A binder for this winged helix-turn-helix domain-containing protein from Arcobacteraceae faces a mixed surface. Greasy leucine, isoleucine and phenylalanine side chains lie among arginines and asparagines, so covering the former risks cutting the latter off from water.

The target sequence: MYENENEITLTKSERNLLFLLLNNRGKKITHNQIEEFVYSGVAKTSVAIRTLIKRLRAKLPKDTIKNILDEGYYIK

The starting binder, a 69-residue minibinder: MSMSEDEKSMARQIVAKLLSEAGPASPEIRRLSEKALRLIDSGSPEDERAALKIIMLLFKLMMEIEKNQ

Here is the predicted structure of the unmutated complex.
């Protein structure tokens, strides 16, 4: 139920994205906030950010990260 | 691989929020939260990885409690 894998290894970016989402549950997190918080303000393409979200999703239980309008994400 | 002090602070905030939301009703959540905090403070990369696993477990347990309320 809790565990699809016994070893969950997150990269630094994946861990920091998870922390951003978990510290802001219920609130929309934008691409700009991900750039600022995870990448220290270094510009990233929308594709790079969506790839990071996809990689983190693959390491979490199904449907943990929700999509919201205008390229936003949140954890309920 | 080691968490920075800022990352540790964020992890502690997450644990504190999960404990506040579900801990009064769940001794298991309280025990796991206290263990996660000790592991974050340990400073070893192995213990930090274990703390992350506990944080993810705490979140899943809290989701189950909220779903049943």
């Amino acid at each position: 139920m809790y565990e699809n894998e016994n070893e969950i290894t997150l990269t630094k970016s994946e861990r920091n994205l998870l922390f951003l989402l978990l510290n802001n549950r219920g609130k929309k997190i934008t691409h700009n906030q991900i750039e600022e918080f995870v990448y220290s303000g270094v510009a990233k393409t929308s594709v790079a950010i969506r790839t990071l979200i996809k990689r983190l999703r693959a390491k979490l239980p199904k449907d943990t990260i929700k999509n919201i309008l205008d390229e936003g994400y949140y954890i309920k | 691989m080691s968490m920075s002090e800022d990352e540790k602070s964020m992890a502690r905030q997450i644990v504190a929020k999960l404990l506040s939301e579900a801990g009064p009703a769940s001794p298991e959540i309280r025990r796991l939260s206290e263990k996660a905090l000790r592991l974050i403070d340990s400073g070893s990369p192995e213990d930090e990885r274990a703390a992350l696993k506990i944080i993810m477990l705490l979140f899943k347990l809290m989701m189950e409690i909220e779903k049943n309320q």

Every structure and outcome here is computed, and none has been measured. All changes are to the binder, which meets the target mainly through helices 1 and 3. Each mutant is compared with the parent sequence, the best design up to that point.

## Mutant 1

Q: Is it worth changing methionine 3 to aspartate, glutamate 21 to serine, isoleucine 55 to tyrosine and phenylalanine 59 to asparagine? Met3 rests on the target's Arg15 and Phe19, Glu21 pairs with its Arg25, Ile55 grazes its Leu22, and Phe59 covers its Leu22, Arg25 and Ile75.

A: No, predicted binding is far worse, with no reliable pose. Losing two greasy contacts and a salt bridge together may explain it.

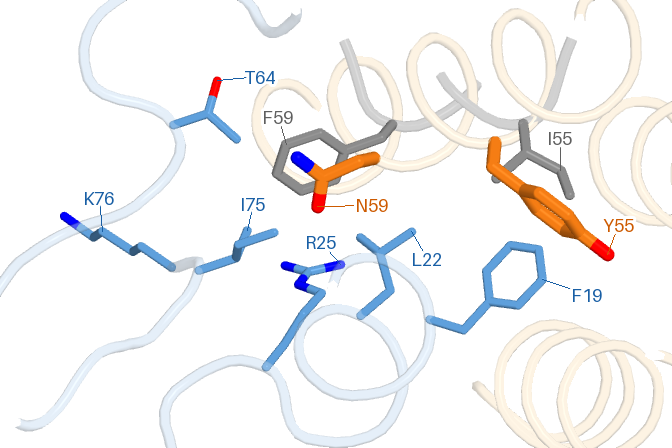
Phenylalanine 59 to asparagine and isoleucine 55 to tyrosine near the target's Leu22, Arg25 and Ile75, with old side chains gray, new ones orange and target residues blue. These views use one predicted model apiece and draw its polar contacts as dashes; the description keeps to bonds found in a majority of the models.

## Mutant 2

Q: Are lysine 17 to leucine, isoleucine 55 to phenylalanine, lysine 60 to phenylalanine and leucine 61 to phenylalanine likely to strengthen binding? Lys17 hydrogen-bonds to the target's Asn23 backbone, while the others make little or no contact.

A: No, they probably weaken it greatly, and no convincing complex emerges. Leucine cannot make that hydrogen bond, and the new rings may crowd helix 3.

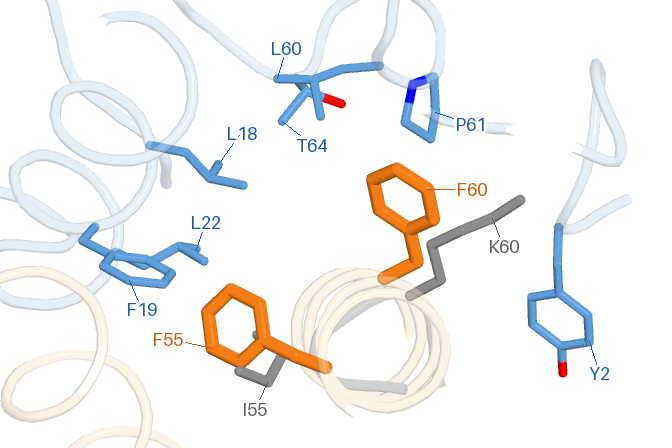
Lysine 60 and isoleucine 55 to phenylalanine, overlaid on the parent's pose, near the target's Leu22 and Pro61.

## Mutant 3

Q: Would phenylalanine 59 to tyrosine hurt binding? This helix 3 ring lies against the target's Leu22, Arg25 and Ile75.

A: No, it is predicted to help, and this becomes the parent sequence. Tyr59 packs against the target's Arg25, Thr64 and Ile75 and hydrogen-bonds to its Lys76 backbone. The hydroxyl likely adds a polar anchor while preserving the ring's packing.

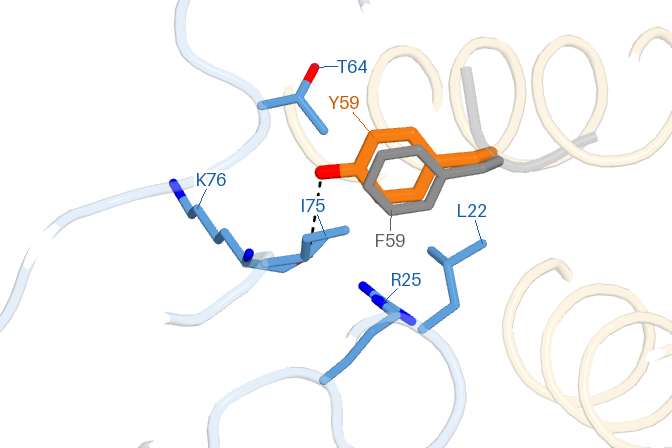
Phenylalanine 59 to tyrosine among the target's Arg25, Ile75 and Lys76.

## Mutant 4

Q: Do serine 20 to alanine, glutamate 21 to alanine, lysine 35 to arginine and alanine 50 to lysine leave the target bound more firmly? Only Glu21 has a steady partner, the target's Arg25.

A: Yes, more firmly in the model, and all four carry forward. The salt bridge disappears, and the binder's Leu52 regains contact with the target's Leu10. Alanine may stabilize helix 1, but no single change can take credit.

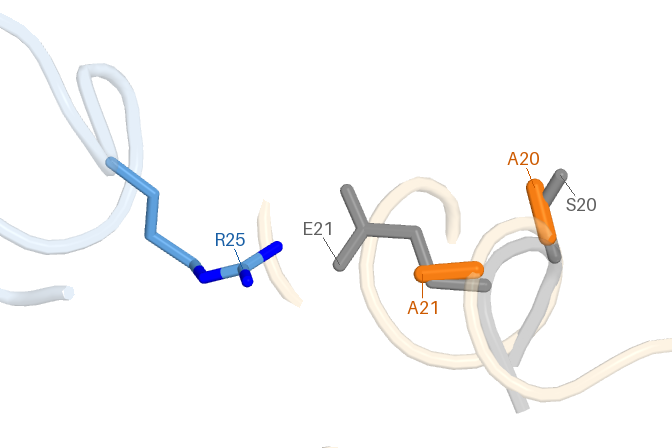
Glutamate 21 and serine 20 to alanine near the target's Arg25.

## Mutant 5

Q: Is a mutant with serine 2 to alanine, methionine 3 to glutamine, isoleucine 55 to alanine and methionine 56 to serine worth pursuing? Met3 contacts the target's Arg15 and Phe19, Met56 its Leu18 and Leu60, and the others only brush it.

A: No, computed binding is far worse, with no dependable placement. Polar replacements probably suit these greasy contacts poorly.

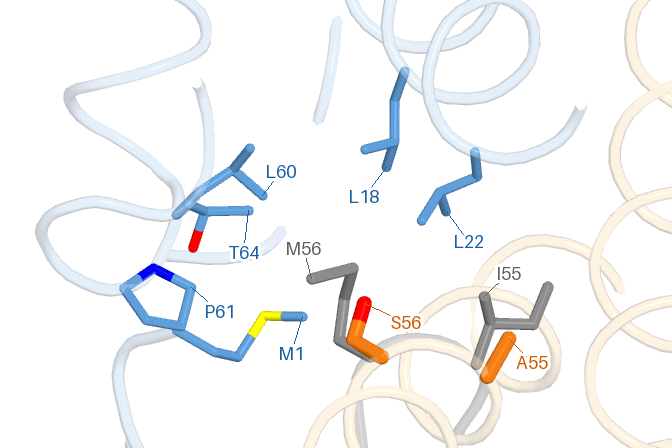
Methionine 56 to serine and isoleucine 55 to alanine, overlaid on the parent's pose, near the target's Leu18 and Leu60.

## Mutant 6

Q: Should glutamate 7 to aspartate, leucine 52 to alanine, tyrosine 59 to arginine and glutamate 66 to aspartate strengthen binding? The glutamates pair with the target's Arg15 and Arg25 respectively, Leu52 contacts its Ile8 and Leu10, and Tyr59 anchors at its Lys76.

A: No, the prediction is much weaker, without a credible pose. Shorter acids may fall short of their partners, and Arg59 would bring positive charge beside the target's Arg25.

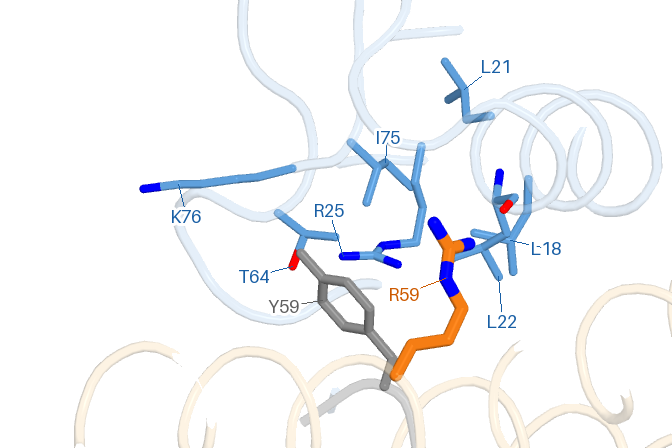
Tyrosine 59 to arginine, overlaid on the parent's pose, near the target's Arg25 and Lys76.

## Mutant 7

Q: Would aspartate 6 to glutamate hurt binding? This helix 1 residue has no lasting target contact.

A: No, likely no real effect, so the parent stays. Glu6 keeps the charge and also finds no partner.

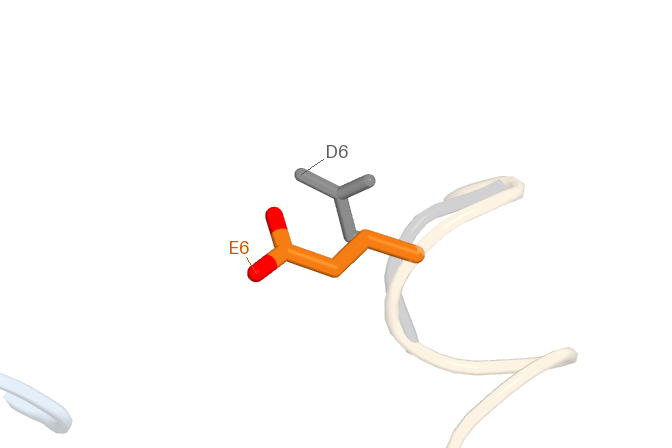
Aspartate 6 to glutamate, with no target residue close enough to draw.

## Mutant 8

Q: Is the grip firmer with glutamine 13 to tyrosine, glutamate 46 to leucine, arginine 49 to threonine and methionine 63 to tyrosine? Gln13 grazes the target's Asn23, Arg49 meets its Thr9, Met63 meets its Lys76, and Glu46 has no steady partner.

A: No, it is predicted to be far looser, and the pose is uncertain. The tyrosines may be too bulky, though the cause is unresolved.

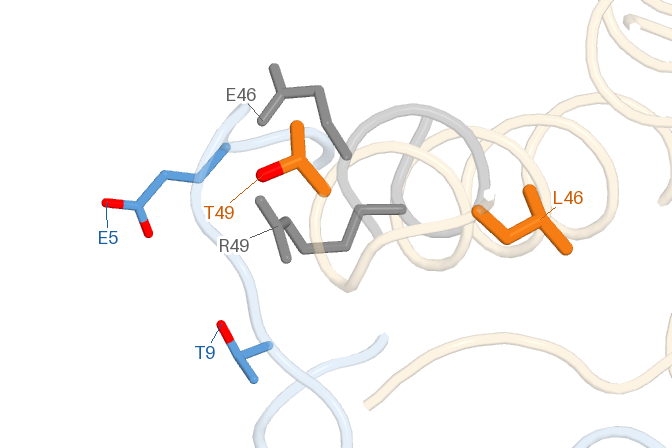
Arginine 49 to threonine and glutamate 46 to leucine near the target's Glu5 and Thr9.

## Mutant 9

Q: Are alanine 11 to glycine, glutamate 46 to isoleucine, tyrosine 59 to isoleucine and glutamate 66 to phenylalanine worth pursuing? Ala11 touches the target's Phe19, Tyr59 bonds to its Lys76 backbone, and Glu66 pairs with its Arg25.

A: No, modelled binding is far worse, with no trustworthy pose. Both polar links become impossible, and glycine may loosen helix 1.

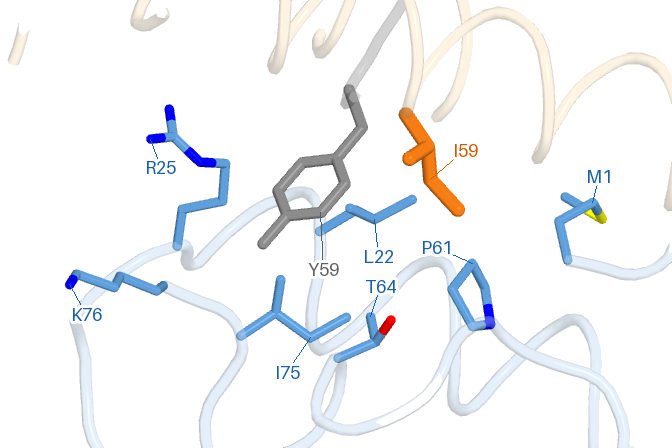
Tyrosine 59 to isoleucine, overlaid on the parent's pose, near the target's Leu22, Ile75 and Lys76.

## Mutant 10

Q: Is alanine 25 to isoleucine likely to strengthen binding? Ala25 sits in a loop, off the interface.

A: No, it probably weakens it. Ile25 makes no steady contact either, and although helix 1 gains contacts with the target's Leu20 and Asn23, these don't explain the decline.

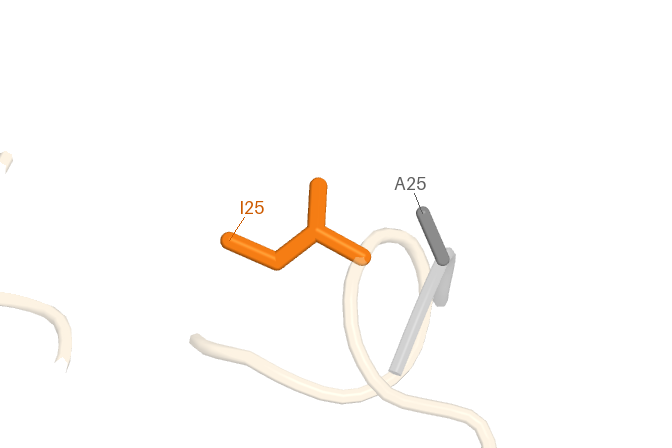
Alanine 25 to isoleucine, with no target residue close enough to draw.

## Mutant 11

Q: Would methionine 1 to tyrosine, leucine 18 to isoleucine, isoleucine 55 to glutamine and glutamate 66 to histidine hurt? Met1 makes a backbone hydrogen bond to the target's Arg15, Glu66 pairs with its Arg25, and the others barely reach it.

A: Yes, they are predicted to hurt badly, leaving no clear pose. The lost salt bridge is one suspect, and a polar residue at position 55 is another.

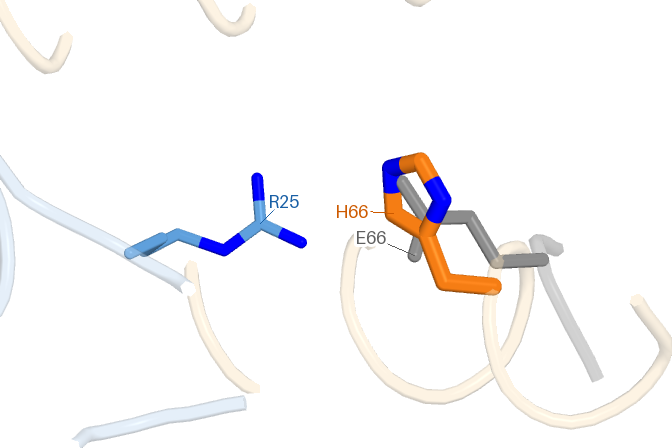
Glutamate 66 to histidine, overlaid on the parent's pose, beside the target's Arg25.

## Mutant 12

Q: Do aspartate 6 to glutamate, isoleucine 54 to threonine and methionine 63 to leucine hold the target more firmly? Only Met63 has a steady contact, with the target's Lys76.

A: No, about as firmly in the model, so the parent stays. Leu63 only skims that lysine, suggesting the contact matters little.

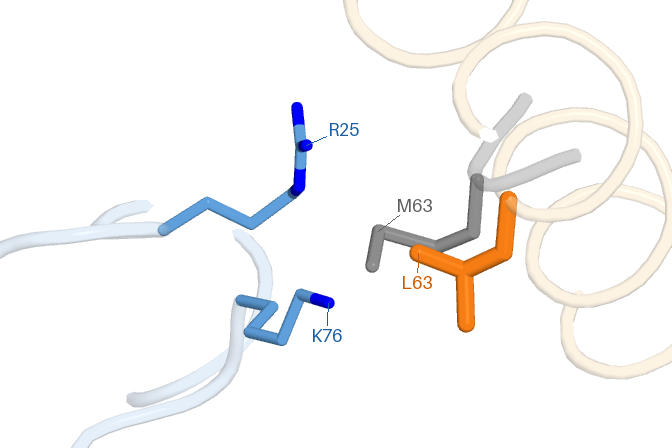
Methionine 63 to leucine near the target's Arg25 and Lys76.

## Mutant 13

Q: Is it worth changing serine 2 to glutamate, glutamate 7 to lysine, alanine 21 to leucine and leucine 52 to phenylalanine? Glu7 pairs with the target's Arg15, Leu52 contacts its Ile8 and Leu10, and the others touch only lightly.

A: No, predicted binding is far worse, and no pose is convincing. Lys7 may repel the arginine, and Phe52 may overfill its space.

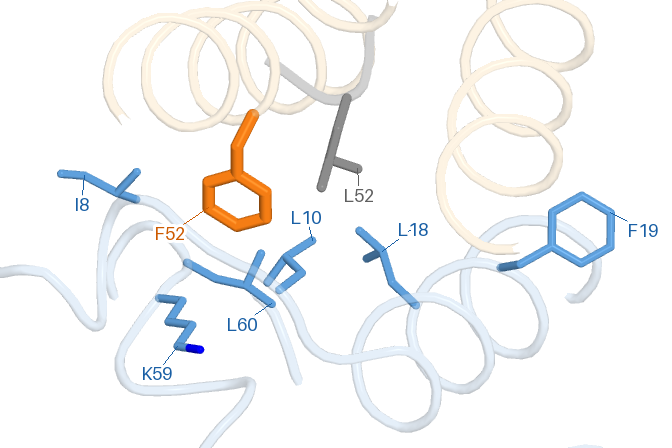
Leucine 52 to phenylalanine near the target's Ile8, Leu10 and Phe19.

## Mutant 14

Q: Is leucine 52 to alanine alone likely to strengthen binding? This helix 3 leucine nestles against the target's Ile8 and Leu10.

A: No, it probably weakens it greatly. Ala52 merely grazes the target's Arg15 and Phe19, and a new salt bridge from the binder's Lys53 to the target's Glu7 doesn't compensate. A methyl group seems too small to cover this hydrophobic patch.

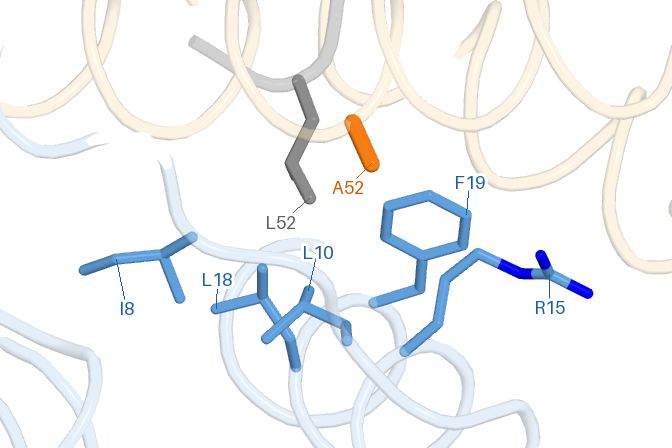
Leucine 52 to alanine near the target's Ile8, Leu10, Arg15 and Phe19.

## Mutant 15

Q: Would tyrosine 59 to phenylalanine hurt? Tyr59 contacts the target's Leu22, Arg25 and Ile75 and bonds to its Lys76 backbone.

A: Yes, it is predicted to hurt. Phe59 packs against the target's Leu22, Thr64 and Ile75 but loses the hydrogen bond, again suggesting that the hydroxyl matters.

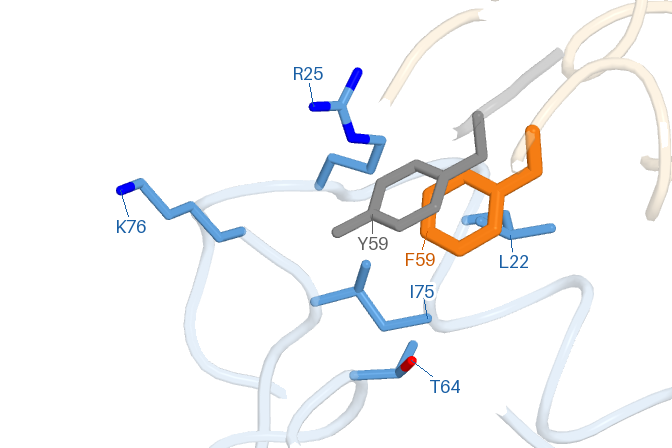
Tyrosine 59 to phenylalanine among the target's Leu22, Ile75 and Lys76.

## Mutant 16

Q: Is the target held more firmly after methionine 1 to serine, glutamine 13 to serine, isoleucine 14 to alanine and methionine 63 to leucine? Met1 bonds through its backbone to the target's Arg15, Gln13 grazes its Asn23, Ile14 covers its Phe19, Leu22 and Asn23, and Met63 meets its Lys76.

A: Yes, more firmly by prediction, and this becomes the parent. Ser13 hydrogen-bonds to the target's Asn23, Ala14 retains its Leu22, Leu63 reaches its Pro61, and Ser1 barely makes contact. Smaller side chains may let helix 1 settle better, though no change is isolated.

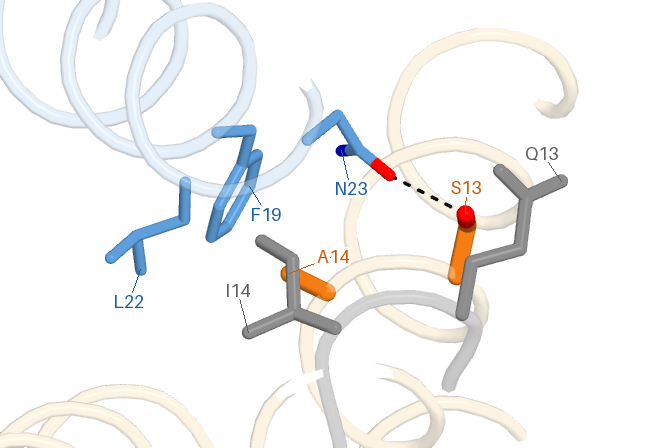
Isoleucine 14 to alanine and glutamine 13 to serine against the target's Phe19, Leu22 and Asn23.

## Mutant 17

Q: Are leucine 52 to valine, methionine 56 to valine and methionine 62 to valine worth pursuing? Leu52 now contacts the target's Leu10, Arg15 and Phe19, Met56 only brushes its Leu60 and nearby residues, and Met62 lies against its Arg25.

A: Yes, predicted binding improves, and all three are kept. Val52 preserves those contacts, Val56 packs against the target's Leu60, and Val62 mostly releases its Arg25. Together they may fit more compactly, with valine supplying bulk at position 52 that alanine lacks.

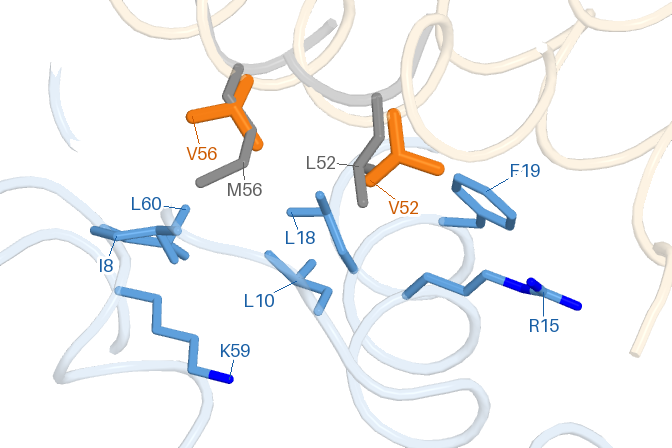
Leucine 52 and methionine 56 to valine near the target's Leu10, Phe19 and Leu60.

## What this target wants

The best design combines the changes from mutants 3, 4, 16 and 17, and is predicted to bind far better than the start, with a confidently modelled interface.

Its sequence: SSMSEDEKSMARSAVAKLLAAAGPASPEIRRLSERALRLIDSGSPEDERKAVKIIVLLYKLVLEIEKNQ

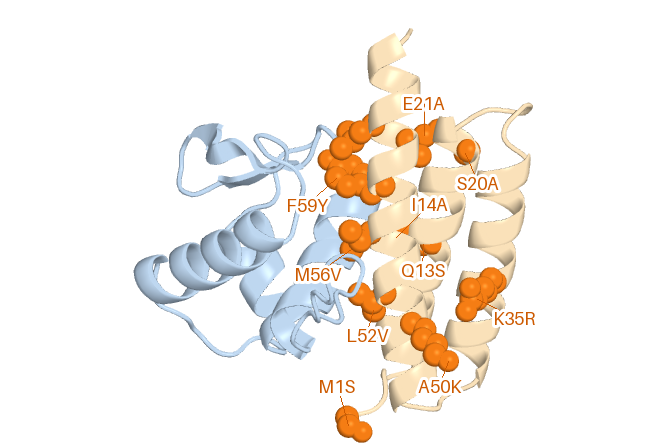
The final complex, with the target pale blue, the binder pale orange and side chains that differ from the start as orange spheres.

The predictions favor a hydrophobic center with polar anchors around it. The clearest preferences are tyrosine at binder position 59, bonding to the target's Lys76 backbone, and leucine or valine at 52, covering its Leu10. The binder's Met3, Met10 and Ala11 cover the target's Phe19, while compact Ala14 and Val56 meet its Leu22 and Leu60.

Around them, the favored design uses Ser13 and Lys17 to hydrogen-bond with the target's Asn23, and glutamates at 7 and 66 to pair with its Arg15 and Arg25, though none of these was tested alone.

The predictions argue against alanine at 52, losing the hydroxyl at 59, and isoleucine at loop position 25. More tentatively, since these changes came in groups, they discourage making greasy contacts polar, replacing those two glutamates or crowding the interface with extra rings.